Scientist: The target is an ankyrin repeat domain-containing protein from Actinoplanes: MGDAYLAHHAVEMGDLESLREEIANGADIEAVLGNISLLQHALDVEISGIHGGHGMHVDLTALVLAAGADPFRKTGWNEISAVEMAEEGGHWLAVALFRAWGHRDS

The starting binder is a nanobody, numbered sequentially along its chain: QVQLVESGGSLVQPGGSLRLSCAASGRTDGIFAMGWFRQAPGKEREFVAAINRSGVITNYADSAKGRFTLSRDNTKNTVYLQMNSLKPDDTAVYYCAAIPFTPGADIIVNPDYWGQGTQVTVSS

A model of the two together, with the target as the first chain:
Amino acid sequence: MGDAYLAHHAVEMGDLESLREEIANGADIEAVLGNISLLQHALDVEISGIHGGHGMHVDLTALVLAAGADPFRKTGWNEISAVEMAEEGGHWLAVALFRAWGHRDS
Amino acid sequence: QVQLVESGGSLVQPGGSLRLSCAASGRTDGIFAMGWFRQAPGKEREFVAAINRSGVITNYADSAKGRFTLSRDNTKNTVYLQMNSLKPDDTAVYYCAAIPFTPGADIIVNPDYWGQGTQVTVSS
Repeated sequence: MGDAYLAHHAVEMGDLESLREEIANGADIEAVLGNISLLQHALDVEISGIHGGHGMHVDLTALVLAAGADPFRKTGWNEISAVEMAEEGGHWLAVALFRAWGHRDS
Repeated sequence: QVQLVESGGSLVQPGGSLRLSCAASGRTDGIFAMGWFRQAPGKEREFVAAINRSGVITNYADSAKGRFTLSRDNTKNTVYLQMNSLKPDDTAVYYCAAIPFTPGADIIVNPDYWGQGTQVTVSS
């Protein structure tokens, strides 16, 4: 059922509809492929877009977070969390989103 | 197609420093990660360091950690390897490598693109 391979591909292509479909089909949201988690991959695409002059967007990150990805989990090559990655990459909109996420509940 | 051109290889004394550059040209918008490998005489090519296109995620081989720093200038599609505290064991041809994104791709295992190499020699 849901395929982490196809979810990562959808993120790479910026294809929100395909990403939503793979999540709905039960893709492993926390799967690490190519030394990068799905949430890190979404941030990688968005941060690269910022640096390439394509504006600041948070839609891929928001969808993956809403699907249950843990923004505080340290994983991948250098054991970085999504929060730390957003901070280091200058993605202040994603930082704001993660802060709001961390304040909800309890 | 992606073309990778290394520069900066030189002869240095032990304890010295050297900065290697790798410029990518061609269809660079699809590059997911770039990195460095090296091959000493009589040895197999080995991984040194890699950095993803955002510049935030890095990986260093144990032999490089603490002495080498990889950085990336995305506006120029160029990566730099700053090598400090060089030792004779660092003598090798250094190759730039790059990989486009495919799910599960790992630049350490199977990079798609290679440069021609630049010689680094550490000798007294």

Colleague: Every structure and outcome here is a computed prediction, with nothing measured in a lab.

Scientist: In the first trial, is binding gained or reduced with I57→L/A105→F?

Colleague: Gained, by prediction, so this becomes the incumbent, the design to beat. In the binder's CDR2 loop, L57 keeps the hydrophobic contacts with target I36, W77 and M85 but leaves Q40. In CDR3, F105 rests against target G34, which alanine only grazed, while binder D106 loses its hydrogen bond to target N35. The ring may cover that target loop better, though either substitution could explain the gain.

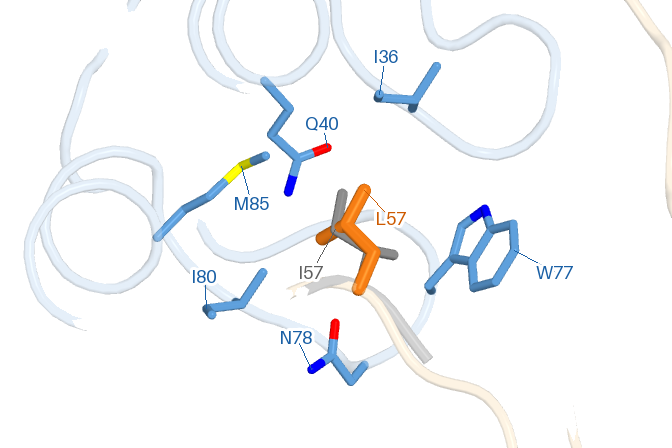
I57→L, with the old side chain gray, the new one orange, and target I36, Q40, W77 and M85 among the blue residues. These views use one predicted model apiece and draw its polar contacts as dashes; the description keeps to bonds found in a majority of the models.

Scientist: What does V56→I/L57→I do to affinity for the target?

Colleague: Reduces it, in the model, so the incumbent stays. Binder I56 adds target I47 and G89 to valine's contacts with M85 and E88, and I57 regains target Q40. Binder N52 comes away from target W77, but with contacts also added, the decline has no clear explanation.

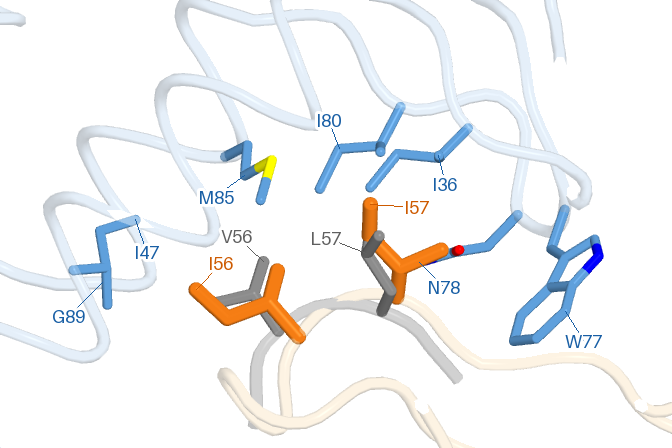
V56→I/L57→I beside target I36, I47, W77, M85 and G89.

Scientist: Is this binder improved by I99→V/T102→G?

Colleague: It appears so; predicted binding strengthens, and both substitutions carry forward. Binder position 99 makes no stable contact before or after, and G102 just brushes target Y5. However, binder F101 now reaches target Y5 and H9, and binder T58 gains a backbone hydrogen bond to target N78. Smaller side chains may let CDR3 settle against the target helix.

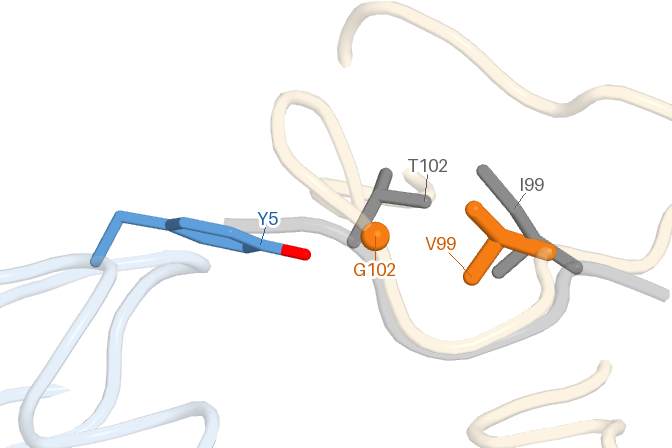
I99→V/T102→G with target Y5.

Scientist: Is binding gained or reduced with A33→N/D106→T?

Colleague: Greatly reduced, the prediction says, and neither is kept. In CDR1, N33 lies against target W77 as alanine did, while binder T106 loses aspartate's faint touch on target G34. A polar amide may suit the space beside the indole less than a methyl does, but the contacts hardly explain so large a drop.

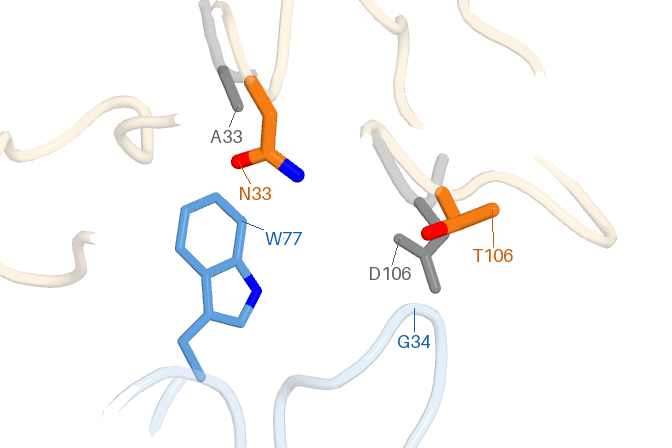
A33→N/D106→T with target G34 and W77.

Scientist: What does S54→F/G102→M do to affinity?

Colleague: Lowers predicted affinity sharply, leaving the incumbent in place. Binder S54 hydrogen-bonds to target D44; phenylalanine presses against target D44, I47 and M85 without offering that bond. Binder M102 still only skims target Y5, and neighbouring F101 loses target Y5 and H9. Covering a carboxylate with a nonpolar ring could be costly, as could disturbing CDR3.

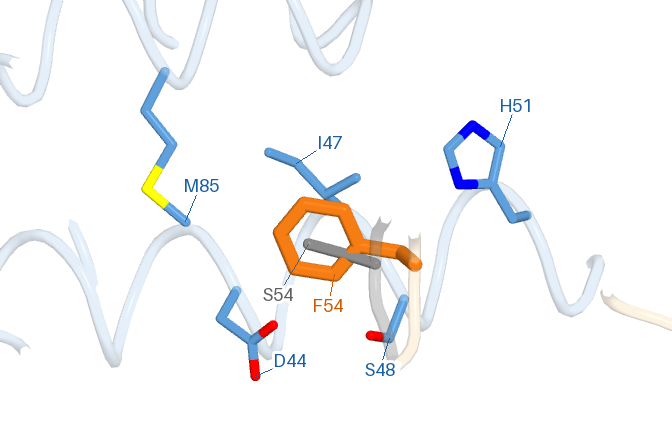
S54→F among target D44, I47, S48, H51 and M85.

Scientist: Is the binder improved by A50→N/T58→L?

Colleague: It appears not; modelled binding is far worse, and the pair is dropped. Binder N50 gives up alanine's contact with target W77. Binder L58 loses threonine's hydrogen bonding to target N78, and its backbone bonds to target N35 instead. The whole pose shifts, and binder N52 no longer bonds to target D44, suggesting that one or both original residues help seat CDR2.

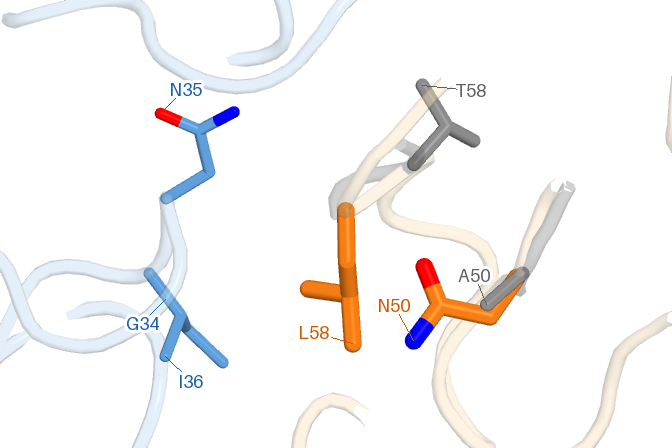
A50→N/T58→L near target G34, N35 and I36, with the old binder laid onto the new pose.

Scientist: Do we gain or lose binding with V56→D/L57→Y?

Colleague: We lose a great deal, by prediction, so the incumbent holds. Binder V56 sits against target M85 and E88, whereas aspartate makes only glancing contacts and brings a negative charge near E88. Binder Y57 keeps target W77 and M85 and adds I80. Lost packing and repulsion at 56 are plausible causes, though tyrosine's bulk may contribute.

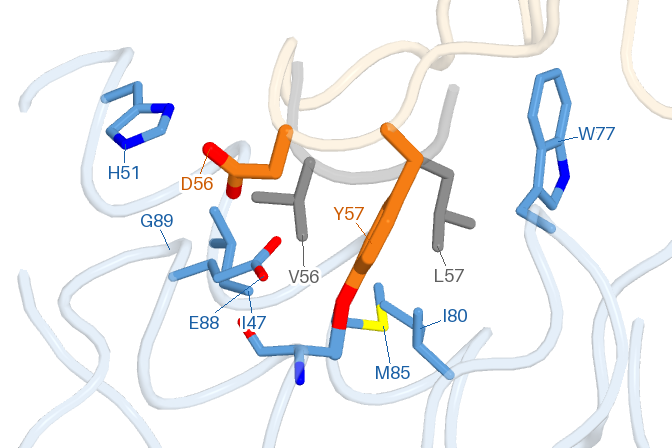
V56→D/L57→Y with target I47, W77, I80, M85 and E88.

Scientist: How does R53→Y/T58→V affect affinity?

Colleague: Computed affinity falls steeply, and neither carries forward. Binder R53 forms salt bridges with target E12 and D44; neutral tyrosine simply leans on target S48. Binder V58 has threonine's shape without its hydroxyl, and the hydrogen bonding to target N78 disappears. Each substitution removes polar pairing, so either could be responsible.

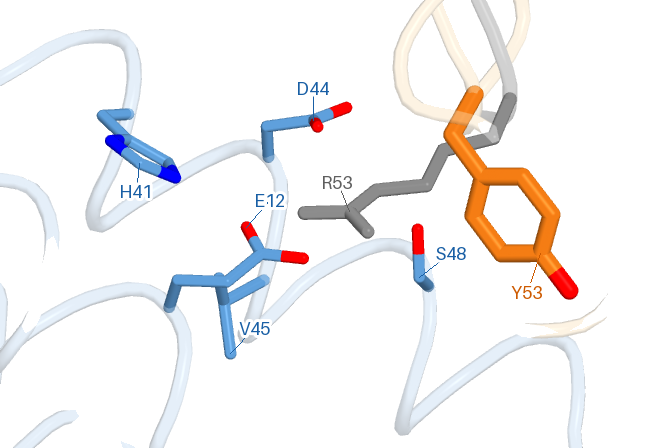
R53→Y with target E12, H41, D44, V45 and S48.

Scientist: Does S54→D/L57→W make a better binder?

Colleague: Apparently not; expected binding is much weaker, and the incumbent remains. Binder D54 replaces a hydrogen bond to target D44 with a nearby like charge, which probably repels it. Binder W57 spreads beyond target W77 and M85 onto I36 and Q40, but binder F32 loses target I36 and binder V56 loses target M85, so the large ring may also crowd its neighbours.

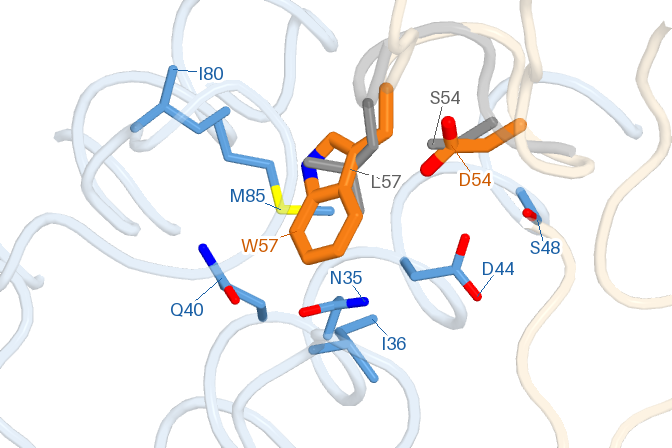
S54→D/L57→W with target I36, Q40, D44, S48 and M85.

Scientist: Is binding gained or reduced with F32→L/R53→K?

Colleague: Heavily reduced in the model, so both are discarded. Binder L32 misses target I36, which phenylalanine reached. Binder K53 keeps the salt bridge to target E12 but not to D44. Positive charge alone may be insufficient where arginine's broad guanidinium spans those acids, although the change at 32 clouds that inference.

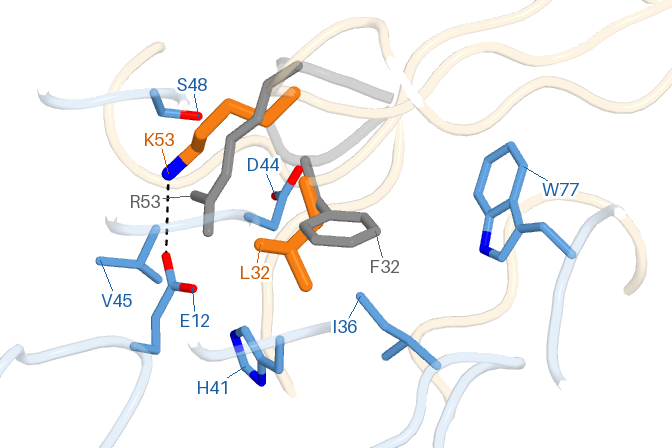
F32→L/R53→K with target E12, I36, H41 and D44.

Scientist: What does L57→R/F105→L do to affinity?

Colleague: Reduces it, as predicted, and the incumbent is unchanged. Binder R57 retains target W77 and M85, adds I36 and hydrogen-bonds to the target's N35 backbone. Binder L105 meets only target L33, where phenylalanine also covered G34 and I36. Thinner coverage, or a charge in hydrophobic surroundings, may outweigh the new bond.

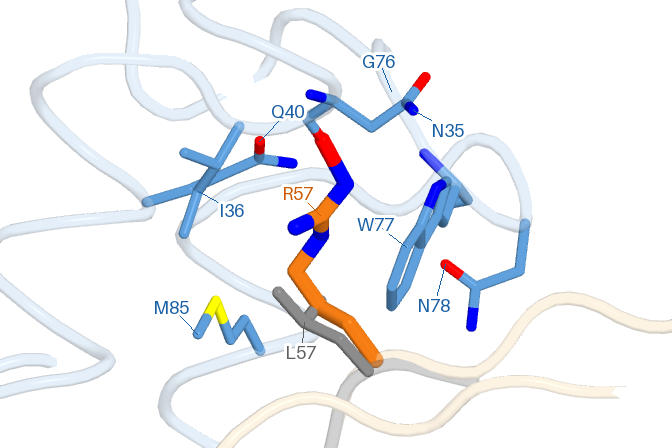
L57→R with target N35, I36, W77 and M85.

Scientist: Is the binder improved by F32→A/P103→F?

Colleague: It appears not; predicted binding worsens greatly, and neither stays. Binder A32 loses target I36, presumably being too short. Binder F103, despite its size, finds no lasting contact where proline lay against target Y5. Proline's rigid ring may also help shape CDR3.

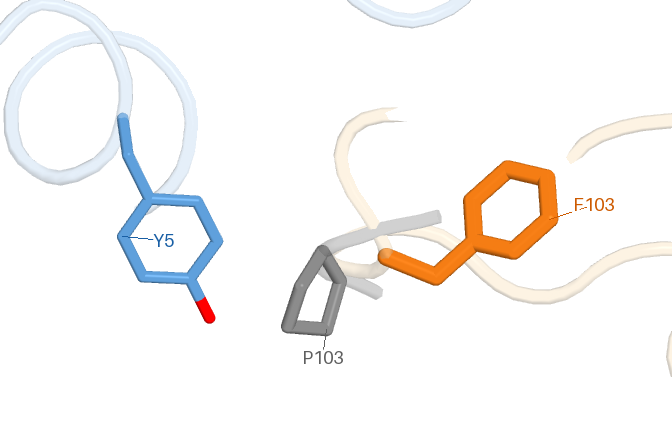
P103→F with target Y5.

Scientist: Does binding rise or fall with V56→I/F105→R?

Colleague: It falls, by prediction, so we keep the incumbent. Binder I56 again adds target I47 and G89, and it gains a backbone hydrogen bond to target N78 as binder T58 loses its own. Binder R105 merely grazes target G34, abandoning L33 and I36. That nonpolar patch probably prefers phenylalanine, though isoleucine's part cannot be separated.

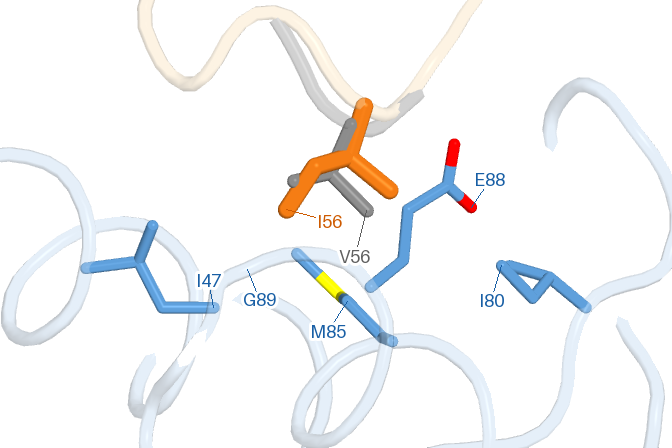
V56→I with target I47, I80, M85, E88 and G89.

Scientist: What happens to affinity with R53→Y/S54→D?

Colleague: Predicted affinity drops severely, and the pair is set aside. The binder's placement is too uncertain to read new contacts. The substitutions remove the arginine that paired with target E12 and D44 and the serine that bonded to D44, plausibly leaving a negative loop facing an acidic surface.

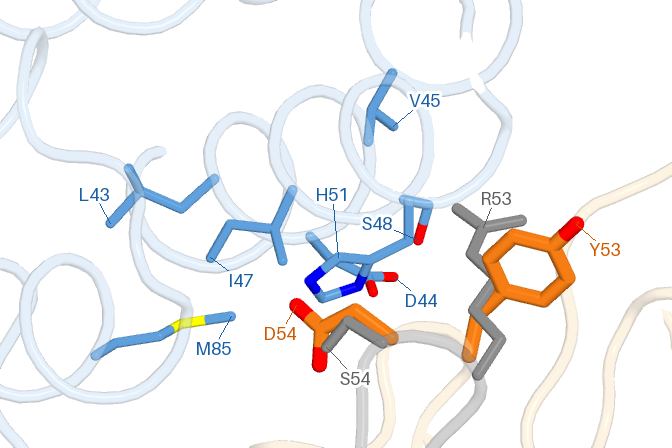
R53→Y/S54→D with target D44, V45, I47 and S48.

Scientist: Does R53→Y/F101→Y improve the binder?

Colleague: It appears not; computed binding is far weaker, and the incumbent stands. Binder Y53 again trades salt bridges for contact with target S48. Binder F101 nestles among target Y5, H8, H9, E12 and H41, but tyrosine retains only E12. Its hydroxyl may fit poorly, although losing arginine could account for the drop by itself.

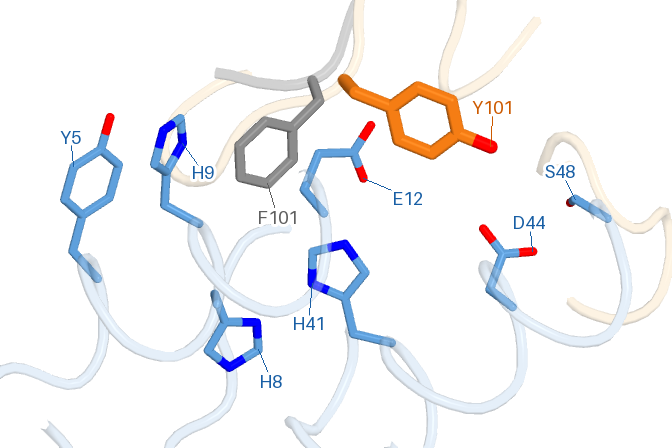
F101→Y with target Y5, H8, H9, E12 and H41.

Scientist: Is binding gained or reduced with F101→K/P103→R?

Colleague: Much reduced, in the prediction, and neither is adopted. Binder K101 forms a salt bridge with target E12 but loses the surrounding tyrosine and histidine rings, and binder R103 lacks proline's hold on target Y5. Added charge seems a poor replacement for close packing here.

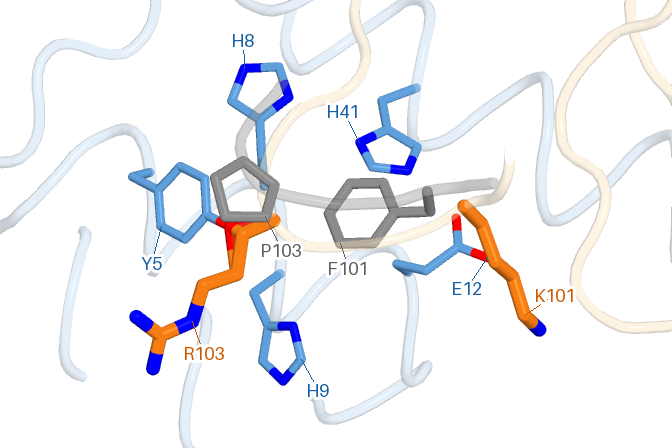
F101→K/P103→R with target Y5, H8, H9, E12 and H41.

Scientist: Which design is best overall?

Colleague: The incumbent, carrying I57→L/I99→V/T102→G/A105→F. It has a confidently modelled interface and is predicted to bind far better than the start: QVQLVESGGSLVQPGGSLRLSCAASGRTDGIFAMGWFRQAPGKEREFVAAINRSGVLTNYADSAKGRFTLSRDNTKNTVYLQMNSLKPDDTAVYYCAAVPFGPGFDIIVNPDYWGQGTQVTVSS

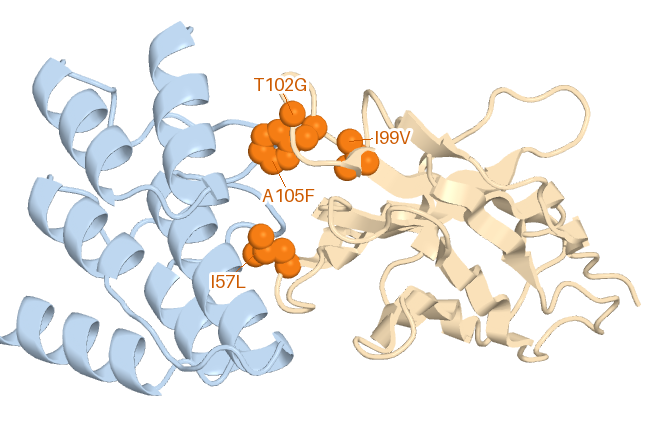
The final complex, target pale blue and binder pale orange, with side chains that differ from the start as orange spheres.

Scientist: What does this target want from a binder?

Colleague: Substitutions came in pairs, so individual preferences are inferences. The predictions favor polar partners for its acids: binder R53 bridging target E12 and D44, with binder N52 and S54 hydrogen-bonding to D44. Binder T58 similarly suits target N78.

Around those, they favor fitted nonpolar side chains: small binder A33 and A50 against target W77, and medium-sized binder V56 and L57 against target M85. Phenylalanine suits binder position 101 among the target's Y5, H8, H9 and H41, and binder positions 32 and 105 on the target's I36 loop. Binder G102 and P103 may help position CDR3 beside target Y5.

They argue against acids at binder 54 or 56, replacing R53, trading the CDR3 rings for positive charges, and adding bulk to CDR2 merely to touch more of the target.